User: The target is an electron transfer flavoprotein domain-containing protein from Gammaproteobacteria.

Target sequence: MQKQILIVALDKRSEALRMAAGLTLLDDPVKVALCGEAGADAEEHLEALDFADVPVQQLEPDSDEGMRALAREITTADAVYIV

Starting antibody Fv, numbered sequentially along each chain: VH: EVQLVESGGGLVQPGGSLRLSCAASGFTFSDHRMNWVRQAPGKGLEWVGEIRTETRGYTTHYAESVKGRFTISRDDSKNSLYLQMNSLKTEDTAVYYCARSVMIKRLGGNNHYGLDPWGQGTTVTVSS VL: DIVMTQTPLSLSVTPGQPASISCKSSQSLYLEYYGTLLNWVLQKPGQSPQRLIYEASNRDSGVPDRFSGSGSGTDFTLKISRVEAEDVGVYYCMQIRRLVTFGQGTKLEIK

Computed backbone of the complex, before any changes:
Amino acid sequence: MQKQILIVALDKRSEALRMAAGLTLLDDPVKVALCGEAGADAEEHLEALDFADVPVQQLEPDSDEGMRALAREITTADAVYIV
Amino acid sequence: EVQLVESGGGLVQPGGSLRLSCAASGFTFSDHRMNWVRQAPGKGLEWVGEIRTETRGYTTHYAESVKGRFTISRDDSKNSLYLQMNSLKTEDTAVYYCARSVMIKRLGGNNHYGLDPWGQGTTVTVSS
Amino acid sequence: DIVMTQTPLSLSVTPGQPASISCKSSQSLYLEYYGTLLNWVLQKPGQSPQRLIYEASNRDSGVPDRFSGSGSGTDFTLKISRVEAEDVGVYYCMQIRRLVTFGQGTKLEIK
């Protein structure tokens, strides 16, 4: 049975995006919660995630709306990795 | 067996409208991006546009030559892809193919990224 | 947009002889983790297009081993070691890294 993986890109956002792109090679589906700007060095990682149809939701964790959206993603995922 | 069957082609005057359909079977339609590709008489293949899956919000992208005039949609419950063509021009005359994108890794196999399969095509003629 | 350029646009080959088709892209087709996002597609006379090669060099199921693809980055080649009558048609290179674009096509004929 497939497990839903959530990558929370919090501190090292570009590295989190690179890790998420690498995880798409496994059988389990990947989603990303991008908490802030990723910077120009992450552009190829975002392109790879777009290619693989990985949802990347940009969130502001300092806002009520962003925090609620993040909580919804965490509660629906089977595995959560915060980077 | 994976199949795509286009329909809805015909003769239409410039400025007119036409709606094409593509019926899919033999695979999980909702898991795949879908594309329209066209081929004008005696010419090469030209990508028309794509539509992504529900998890990507059904976003669409179009070739510049058709932006604003063509709309791609899908109905996952009917395994169907659609192309609404408005403000048709004589240069839109072509055979229209639907094609499935293979973009998702499958269990235990090589990833065969690309357009596969293609439908048989449906002919649109835009003429006075 | 990634522009795909094929040469030659037409090729006439004696049966049993080799054929070679070049495809150049305006930008790299390599994407980390997914490889080189280049297909070769064949449209036989009166038929729909069908995929021949994926990831620049991997033959699709049922494709004879006389077909081979090679190249990386922006320069790609499709070779047919011994052309047969059934190989006639139009060959397209096609990129899928950013949306989809096709080369102009190379028409292969038997002389």
């Amino acid at each position: 049975m497939q497990k839903q993986i959530l990558i929370v890109a919090l501190d090292k956002r570009s590295e989190a995006l690179r890790m998420a792109a690498g995880l798409t090679l496994l059988d389990d589906p990947v989603k990303v919660a991008l908490c802030g700007e990723a910077g120009a060095d992450a552009e190829e990682h975002l392109e790879a995630l777009d290619f693989a149809d990985v949802p990347v939701q940009q969130l502001e964790p300092d806002s009520d709306e962003g925090m609620r959206a993040l909580a919804r993603e965490i509660t629906t995922a089977d595995a959560v990795y915060i980077v | 067996e994976v199949q795509l069957v286009e329909s809805g082609g015909g003769l239409v005057q410039p400025g007119g409208s036409l709606r094409l359909s593509c019926a899919a079977s033999g695979f999980t339609f909702s898991d795949h991006r879908m594309n329209w590709v066209r081929q004008a008489p005696g010419k090469g293949l030209e990508w028309v546009g794509e539509i992504r899956t529900e998890t990507r919000g059904y976003t669409t992208h179009y070739a510049e030559s058709v932006k604003g005039r063509f709309t791609i949609s899908r109905d996952d419950s009917k395994n169907s892809l659609y192309l609404q063509m408005n403000s048709l021009k004589t240069e839109d005359t072509a055979v229209y193919y639907c094609a499935r994108s293979v973009m998702i890794k499958r269990l235990g196999g090589n990833n065969h990224y690309g357009l596969d399969p293609w439908g048989q095509g449906t002919t649109v003629t835009v003429s006075s | 947009d990634i522009v795909m350029t094929q040469t030659p646009l037409s090729l006439s080959v004696t049966p049993g002889q080799p054929a070679s088709i070049s495809c150049k892209s305006s930008q790299s087709l390599y994407l980390e983790y997914y490889g080189t996002l280049l297909n070769w597609v064949l449209q036989k006379p009166g038929q729909s297009p069908q995929r021949l090669i994926y990831e620049a060099s991997n033959r699709d199921s049922g494709v004879p081993d006389r077909f081979s693809g090679s190249g990386s980055g922006t320069d790609f080649t499709l070779k047919i070691s011994r052309v047969e009558a059934e190989d006639v048609g139009v060959y397209y290179c096609m990129q899928i890294r950013r949306l989809v674009t096709f080369g102009q096509g190379t028409k292969l004929e038997i002389k």

Expert: Every structure and binding call here comes from prediction, not from measurement.

User: With H: and L: marking the binder's heavy and light chains, and target residues unprefixed, what would you expect H:K105W to do to binding?

Expert: Probably nothing. H:K105, in CDR-H3, rests against L25, while the tryptophan finds no lasting contact. The lysine's contact appears dispensable, and the starting design remains the parent.

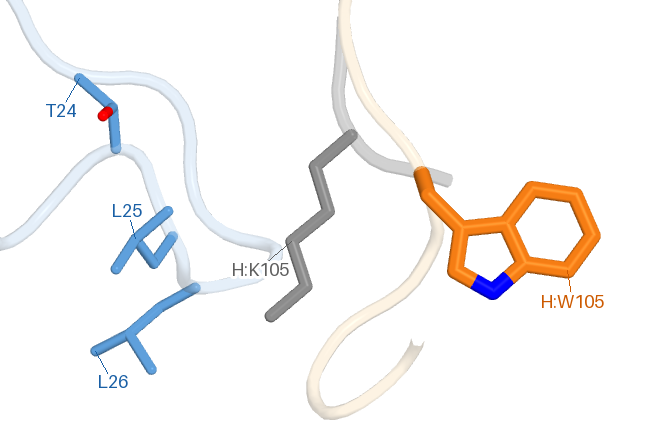
H:K105W near T24, L25 and L26, with the old side chain gray, the new one orange and target residues blue. Throughout, dashed lines are the polar contacts of just the one model drawn; only those that persist from model to model count as bonds in the text.

User: Does H:Y113S improve affinity for the target?

Expert: No, predicted affinity is steady. H:Y113 in CDR-H3 lies against F51, and serine gives that up. H:M103 also leaves F51, while H:R106 gains a contact with L25, which may compensate.

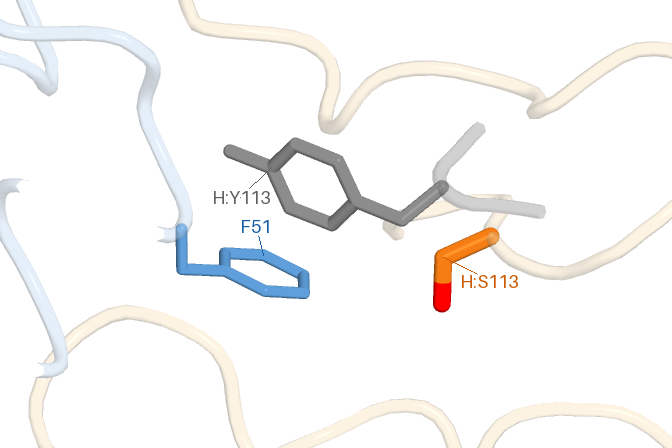
H:Y113S beside the target's F51.

User: What happens to binding when the binder carries H:M103E?

Expert: It probably stays level. The methionine in CDR-H3 touches F51, whereas glutamate has no stable partner. Neighbouring H:I104 takes up contact with F51, suggesting that this loop has more than one way to cover the ring.

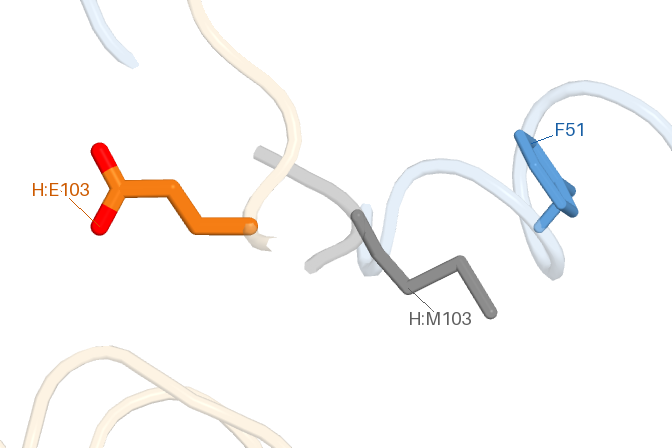
H:M103E with the target's F51.

User: Where does the H:R52H variant stand relative to the parent?

Expert: Behind it in predicted binding. H:R52 in CDR-H2 forms salt bridges with D50 and D53 and a hydrogen bond to the D50 backbone. Histidine makes only a hydrogen bond to D53. Being shorter and mostly neutral, it is probably a poor match for this pair of acids.

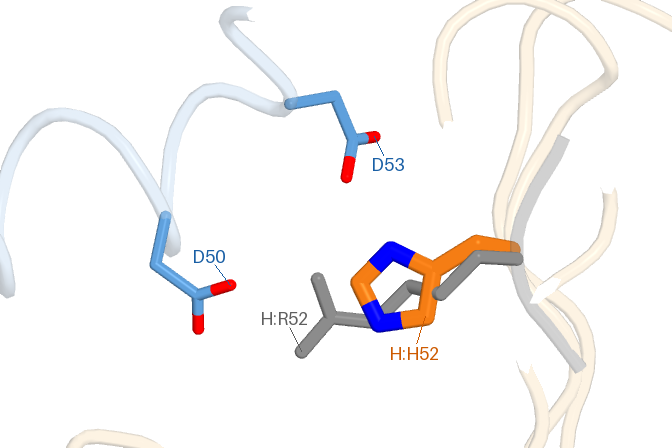
H:R52H with the target's D50 and D53.

User: How would binding shift if the binder took on H:M103Y?

Expert: It would probably not shift. Tyrosine trades methionine's contact with F51 for packing and a hydrogen bond at D53. Meanwhile H:R33 settles against F51 and H:K105 against T24. With glutamate also tolerated, this position seems undemanding.

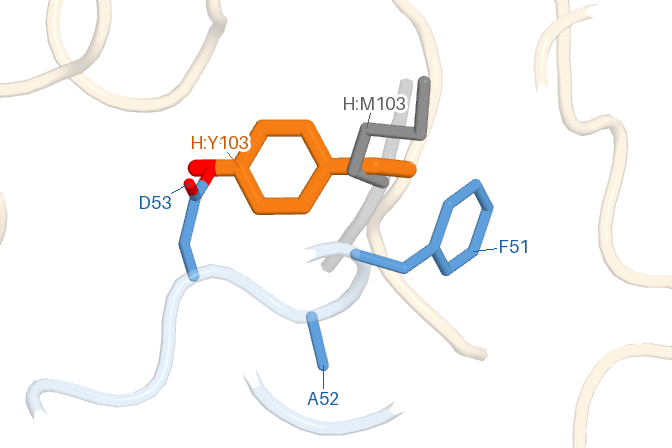
H:M103Y near the target's F51, A52 and D53.

User: What would you expect L:L37R and L:R97L together to do to binding?

Expert: Probably weaken it. In CDR-L1, the new arginine still meets F51 as L:L37 did. In CDR-L3, the salt bridge from L:R97 to E47 is gone, and leucine only grazes that acid. Either the lost charge pair or a new charge beside F51 could be responsible.

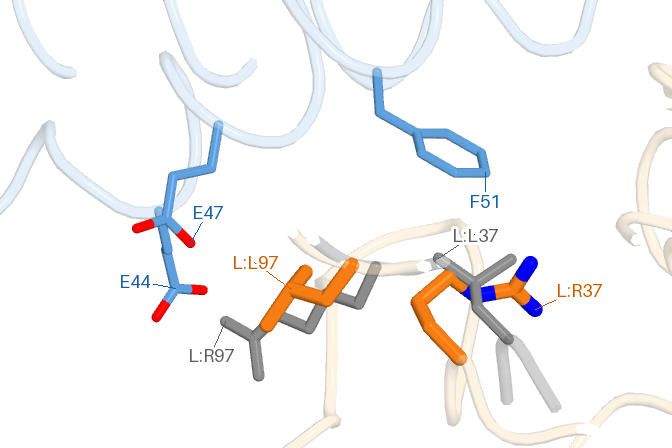
L:L37R and L:R97L with the target's E44, E47 and F51.

User: Does L:R97K improve affinity?

Expert: No, computed affinity holds steady. Lysine keeps the salt bridge that arginine makes with E47, which suggests that either positive side chain can serve here. The parent keeps its arginine.

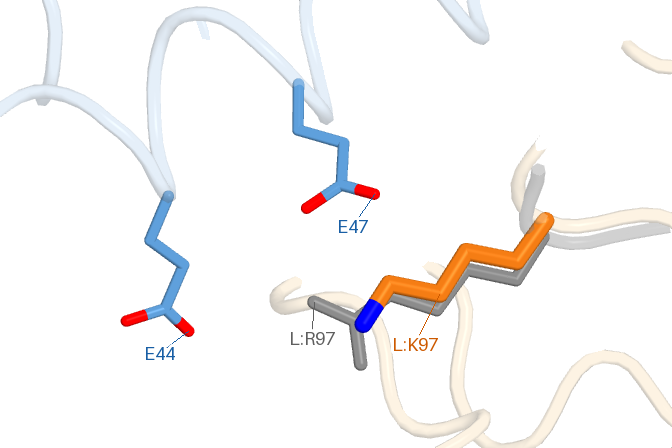
L:R97K near the target's E44 and E47.

User: What happens to binding with H:R33S?

Expert: It probably deteriorates. H:R33 in CDR-H1 pairs with D53 and donates hydrogen bonds to the backbone of D50 and F51, at the end of a helix. Serine scarcely reaches D53. Exposed backbone carbonyls next to an acid likely call for arginine's length, charge and multiple donors.

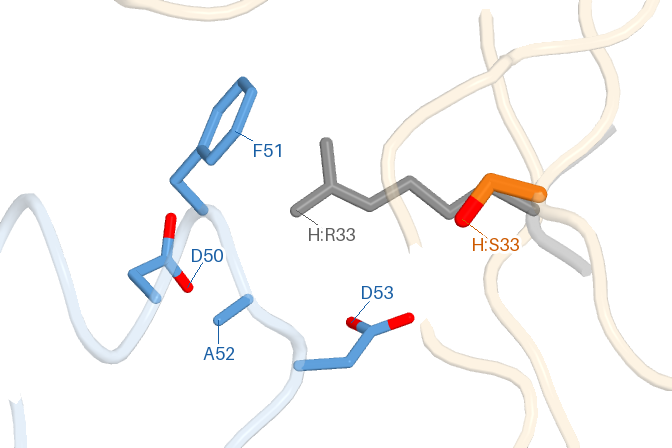
H:R33S with the target's D50, F51, A52 and D53.

User: Where does a variant with L:L31E and L:R97G stand against the parent?

Expert: It is predicted to fall behind. L:L31 in CDR-L1 lies across E47, A48 and F51, but glutamate retains only A48. Glycine loses the L:R97 salt bridge to E47 and just brushes F51. Elsewhere, H:R56 loses its bridge to D53 while gaining packing against D50, and L:Y34 gains packing against T24.

Adding an acid and removing a base beside an acidic helix could both hurt, and this variant cannot separate the two.

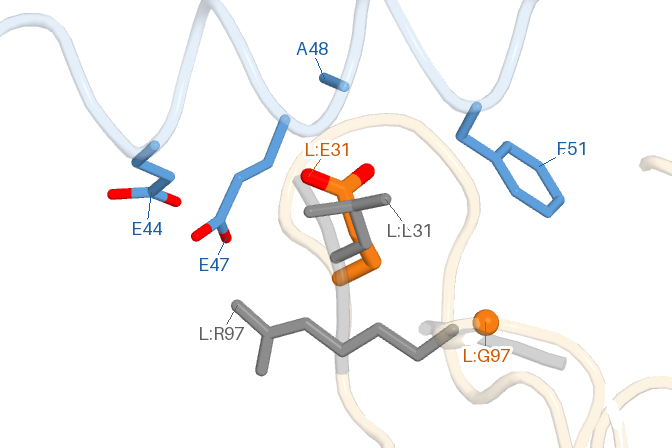
L:L31E and L:R97G with the target's E44, E47, A48 and F51.

User: How would binding shift with H:R33Y and L:Y33S?

Expert: It would likely weaken sharply. In the parent, H:R33 holds D53 and the backbone of D50 and F51, while L:Y33 in CDR-L1 covers A21, G22 and L25. The variant cannot be placed reliably on the target, so there are no new contacts to interpret. Disturbing two separate anchors at once may explain the size of the drop.

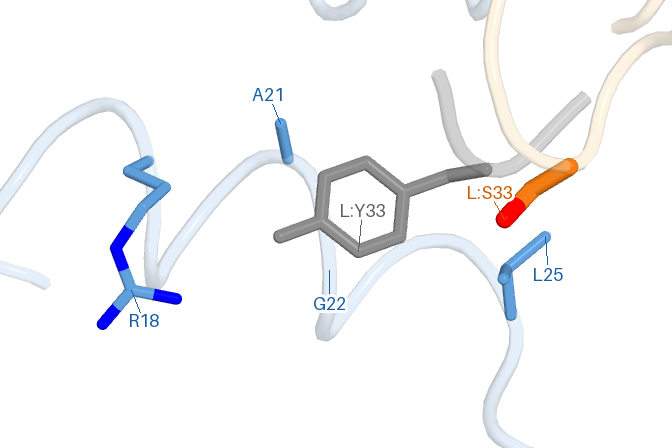
L:Y33S with the target's R18, A21, G22 and L25.

User: What would you expect H:K105Y to do to binding, if anything?

Expert: Probably nothing. Tyrosine gives up the lysine's contact with L25 and only skims T24, D27 and A52. Like tryptophan, it finds no snug place for its ring. The parent is still the starting design.

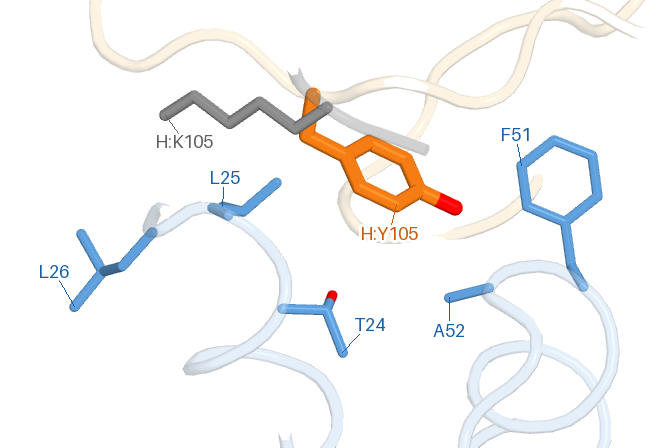
H:K105Y among the target's T24, L25, L26, F51 and A52.

User: Does L:L31M improve affinity?

Expert: Yes, predicted affinity improves, and this variant becomes the parent. Methionine touches E47, A48 and F51 just as leucine does, so the contacts alone do not explain the gain. Its flexible, unbranched chain may fit the helix surface more comfortably.

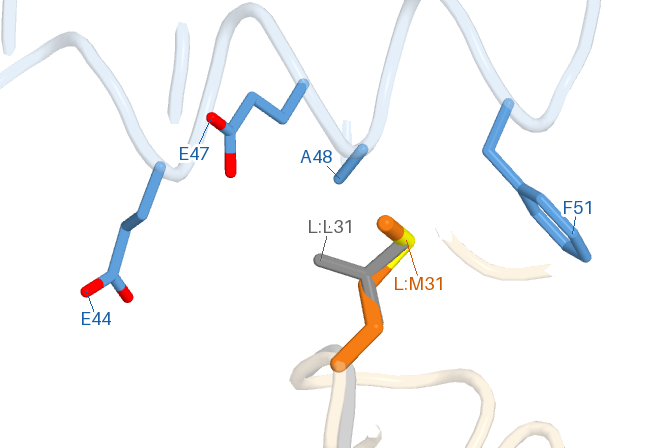
L:L31M with the target's E44, E47, A48 and F51.

User: What happens to binding when this parent carries L:Y33F?

Expert: It probably improves, and the edit is carried forward. Phenylalanine keeps tyrosine's contacts with A21, G22 and L25 and adds R18. Nearby, L:E32 gains packing and a salt bridge with R18, and L:Y34 gains a hydrogen bond to the A21 backbone, although H:R33 loses packing against D53.

Alanine and glycine leave a shallow, nonpolar spot on a helix. Removing the hydroxyl may let the ring and its loop sit better there.

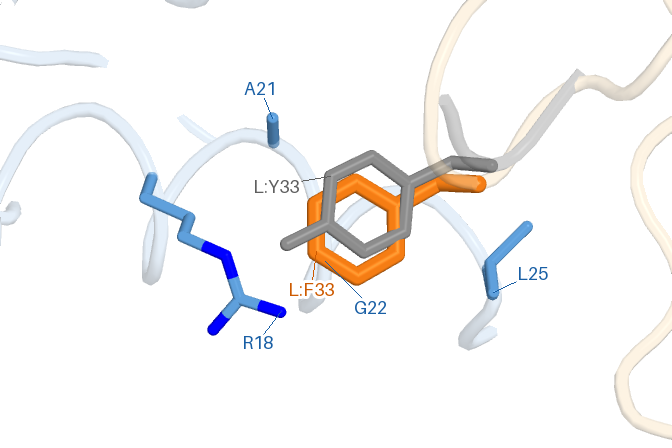
L:Y33F with the target's R18, A21, G22 and L25.

User: Where does a variant with L:M31L and L:Y34P stand relative to the parent?

Expert: Ahead in modelled binding, so it becomes the parent. L:M31 touches A48 and F51, whereas the restored leucine lies against E44 and E47. Proline keeps the L:Y34 contacts with A48 and F51, but loses those with L25 and A52, along with the hydrogen bonds to T24 and the A21 backbone.

Elsewhere, L:R97 adds a salt bridge to E44 and packing against E47, H:K105 bonds to the T24 backbone, and L:E32 no longer sits near the like-charged E44. Proline may hold CDR-L1 in a shape that helps its neighbours. Leucine's earlier showing against methionine points toward proline as the cause, but no variant isolates it.

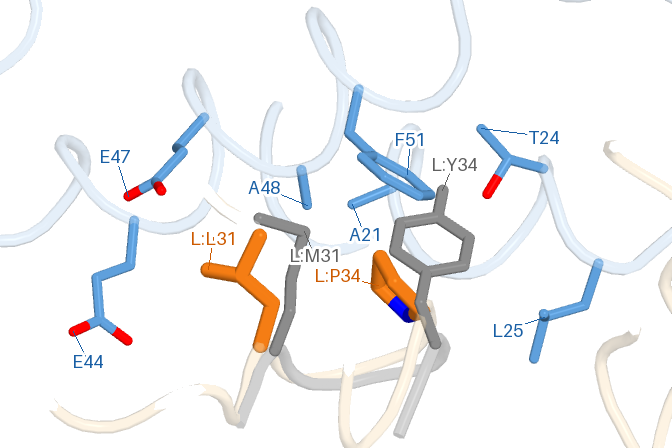
L:M31L and L:Y34P with the target's A21, T24, L25, E44, E47, A48 and F51.

User: How would binding shift if the binder took on L:E32R?

Expert: It would likely weaken greatly, so the parent stays. L:E32 in CDR-L1 rests against R18 and forms a salt bridge with it. Arginine puts a positive charge beside R18 instead, while making a backbone hydrogen bond with E44. The L:R97 bridge to E44 disappears, as do the contacts of L:P34 with A48 and H:L107 with L25. Repulsion plausibly displaces the loop and unsettles the surrounding interface.

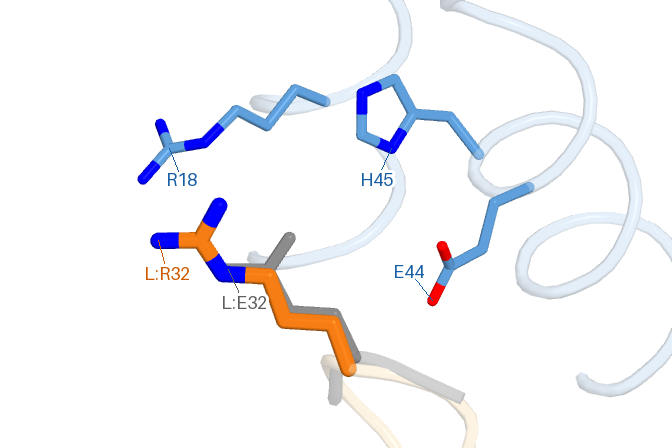
L:E32R with the target's R18, E44 and H45.

User: Which design is best overall?

Expert: The one carrying L:Y33F and L:Y34P, with L:L31 back as it began. It is predicted to bind far better than the start, and its interface is modelled with confidence.

Final sequence: VH: EVQLVESGGGLVQPGGSLRLSCAASGFTFSDHRMNWVRQAPGKGLEWVGEIRTETRGYTTHYAESVKGRFTISRDDSKNSLYLQMNSLKTEDTAVYYCARSVMIKRLGGNNHYGLDPWGQGTTVTVSS VL: DIVMTQTPLSLSVTPGQPASISCKSSQSLYLEFPGTLLNWVLQKPGQSPQRLIYEASNRDSGVPDRFSGSGSGTDFTLKISRVEAEDVGVYYCMQIRRLVTFGQGTKLEIK

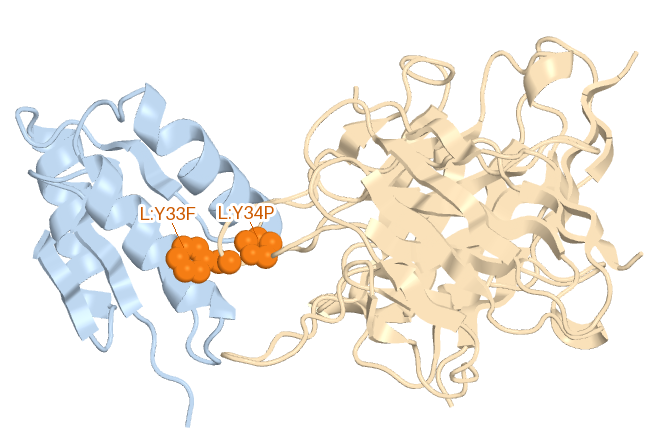
The whole final complex, with the target pale blue, the binder pale orange and side chains that differ from the start as orange spheres.

User: What does this target want from a binder?

Expert: The predictions favor long, positive side chains facing its acids. H:R33 and H:R52, joined by H:R56, hold D50, D53 and the adjacent backbone. L:R97 pairs with E44 and E47, and L:R98 with E47; lysine also serves in place of L:R97 in the starting design. Opposite R18, the preference reverses to an acid, L:E32.

They also favor a nonpolar face on CDR-L1, with L:F33 over A21, G22 and L25, and L:P34 against A48 and F51, flanked by L:L31 and L:L37. In CDR-H3, H:M103, H:K105 and H:Y113 tolerate the edits tried but gain nothing from them.

The predictions argue against short, neutral replacements for H:R33 or H:R52, and against a positive charge facing R18. Removing the charge of L:R97 also looks risky, though that evidence comes only from paired edits.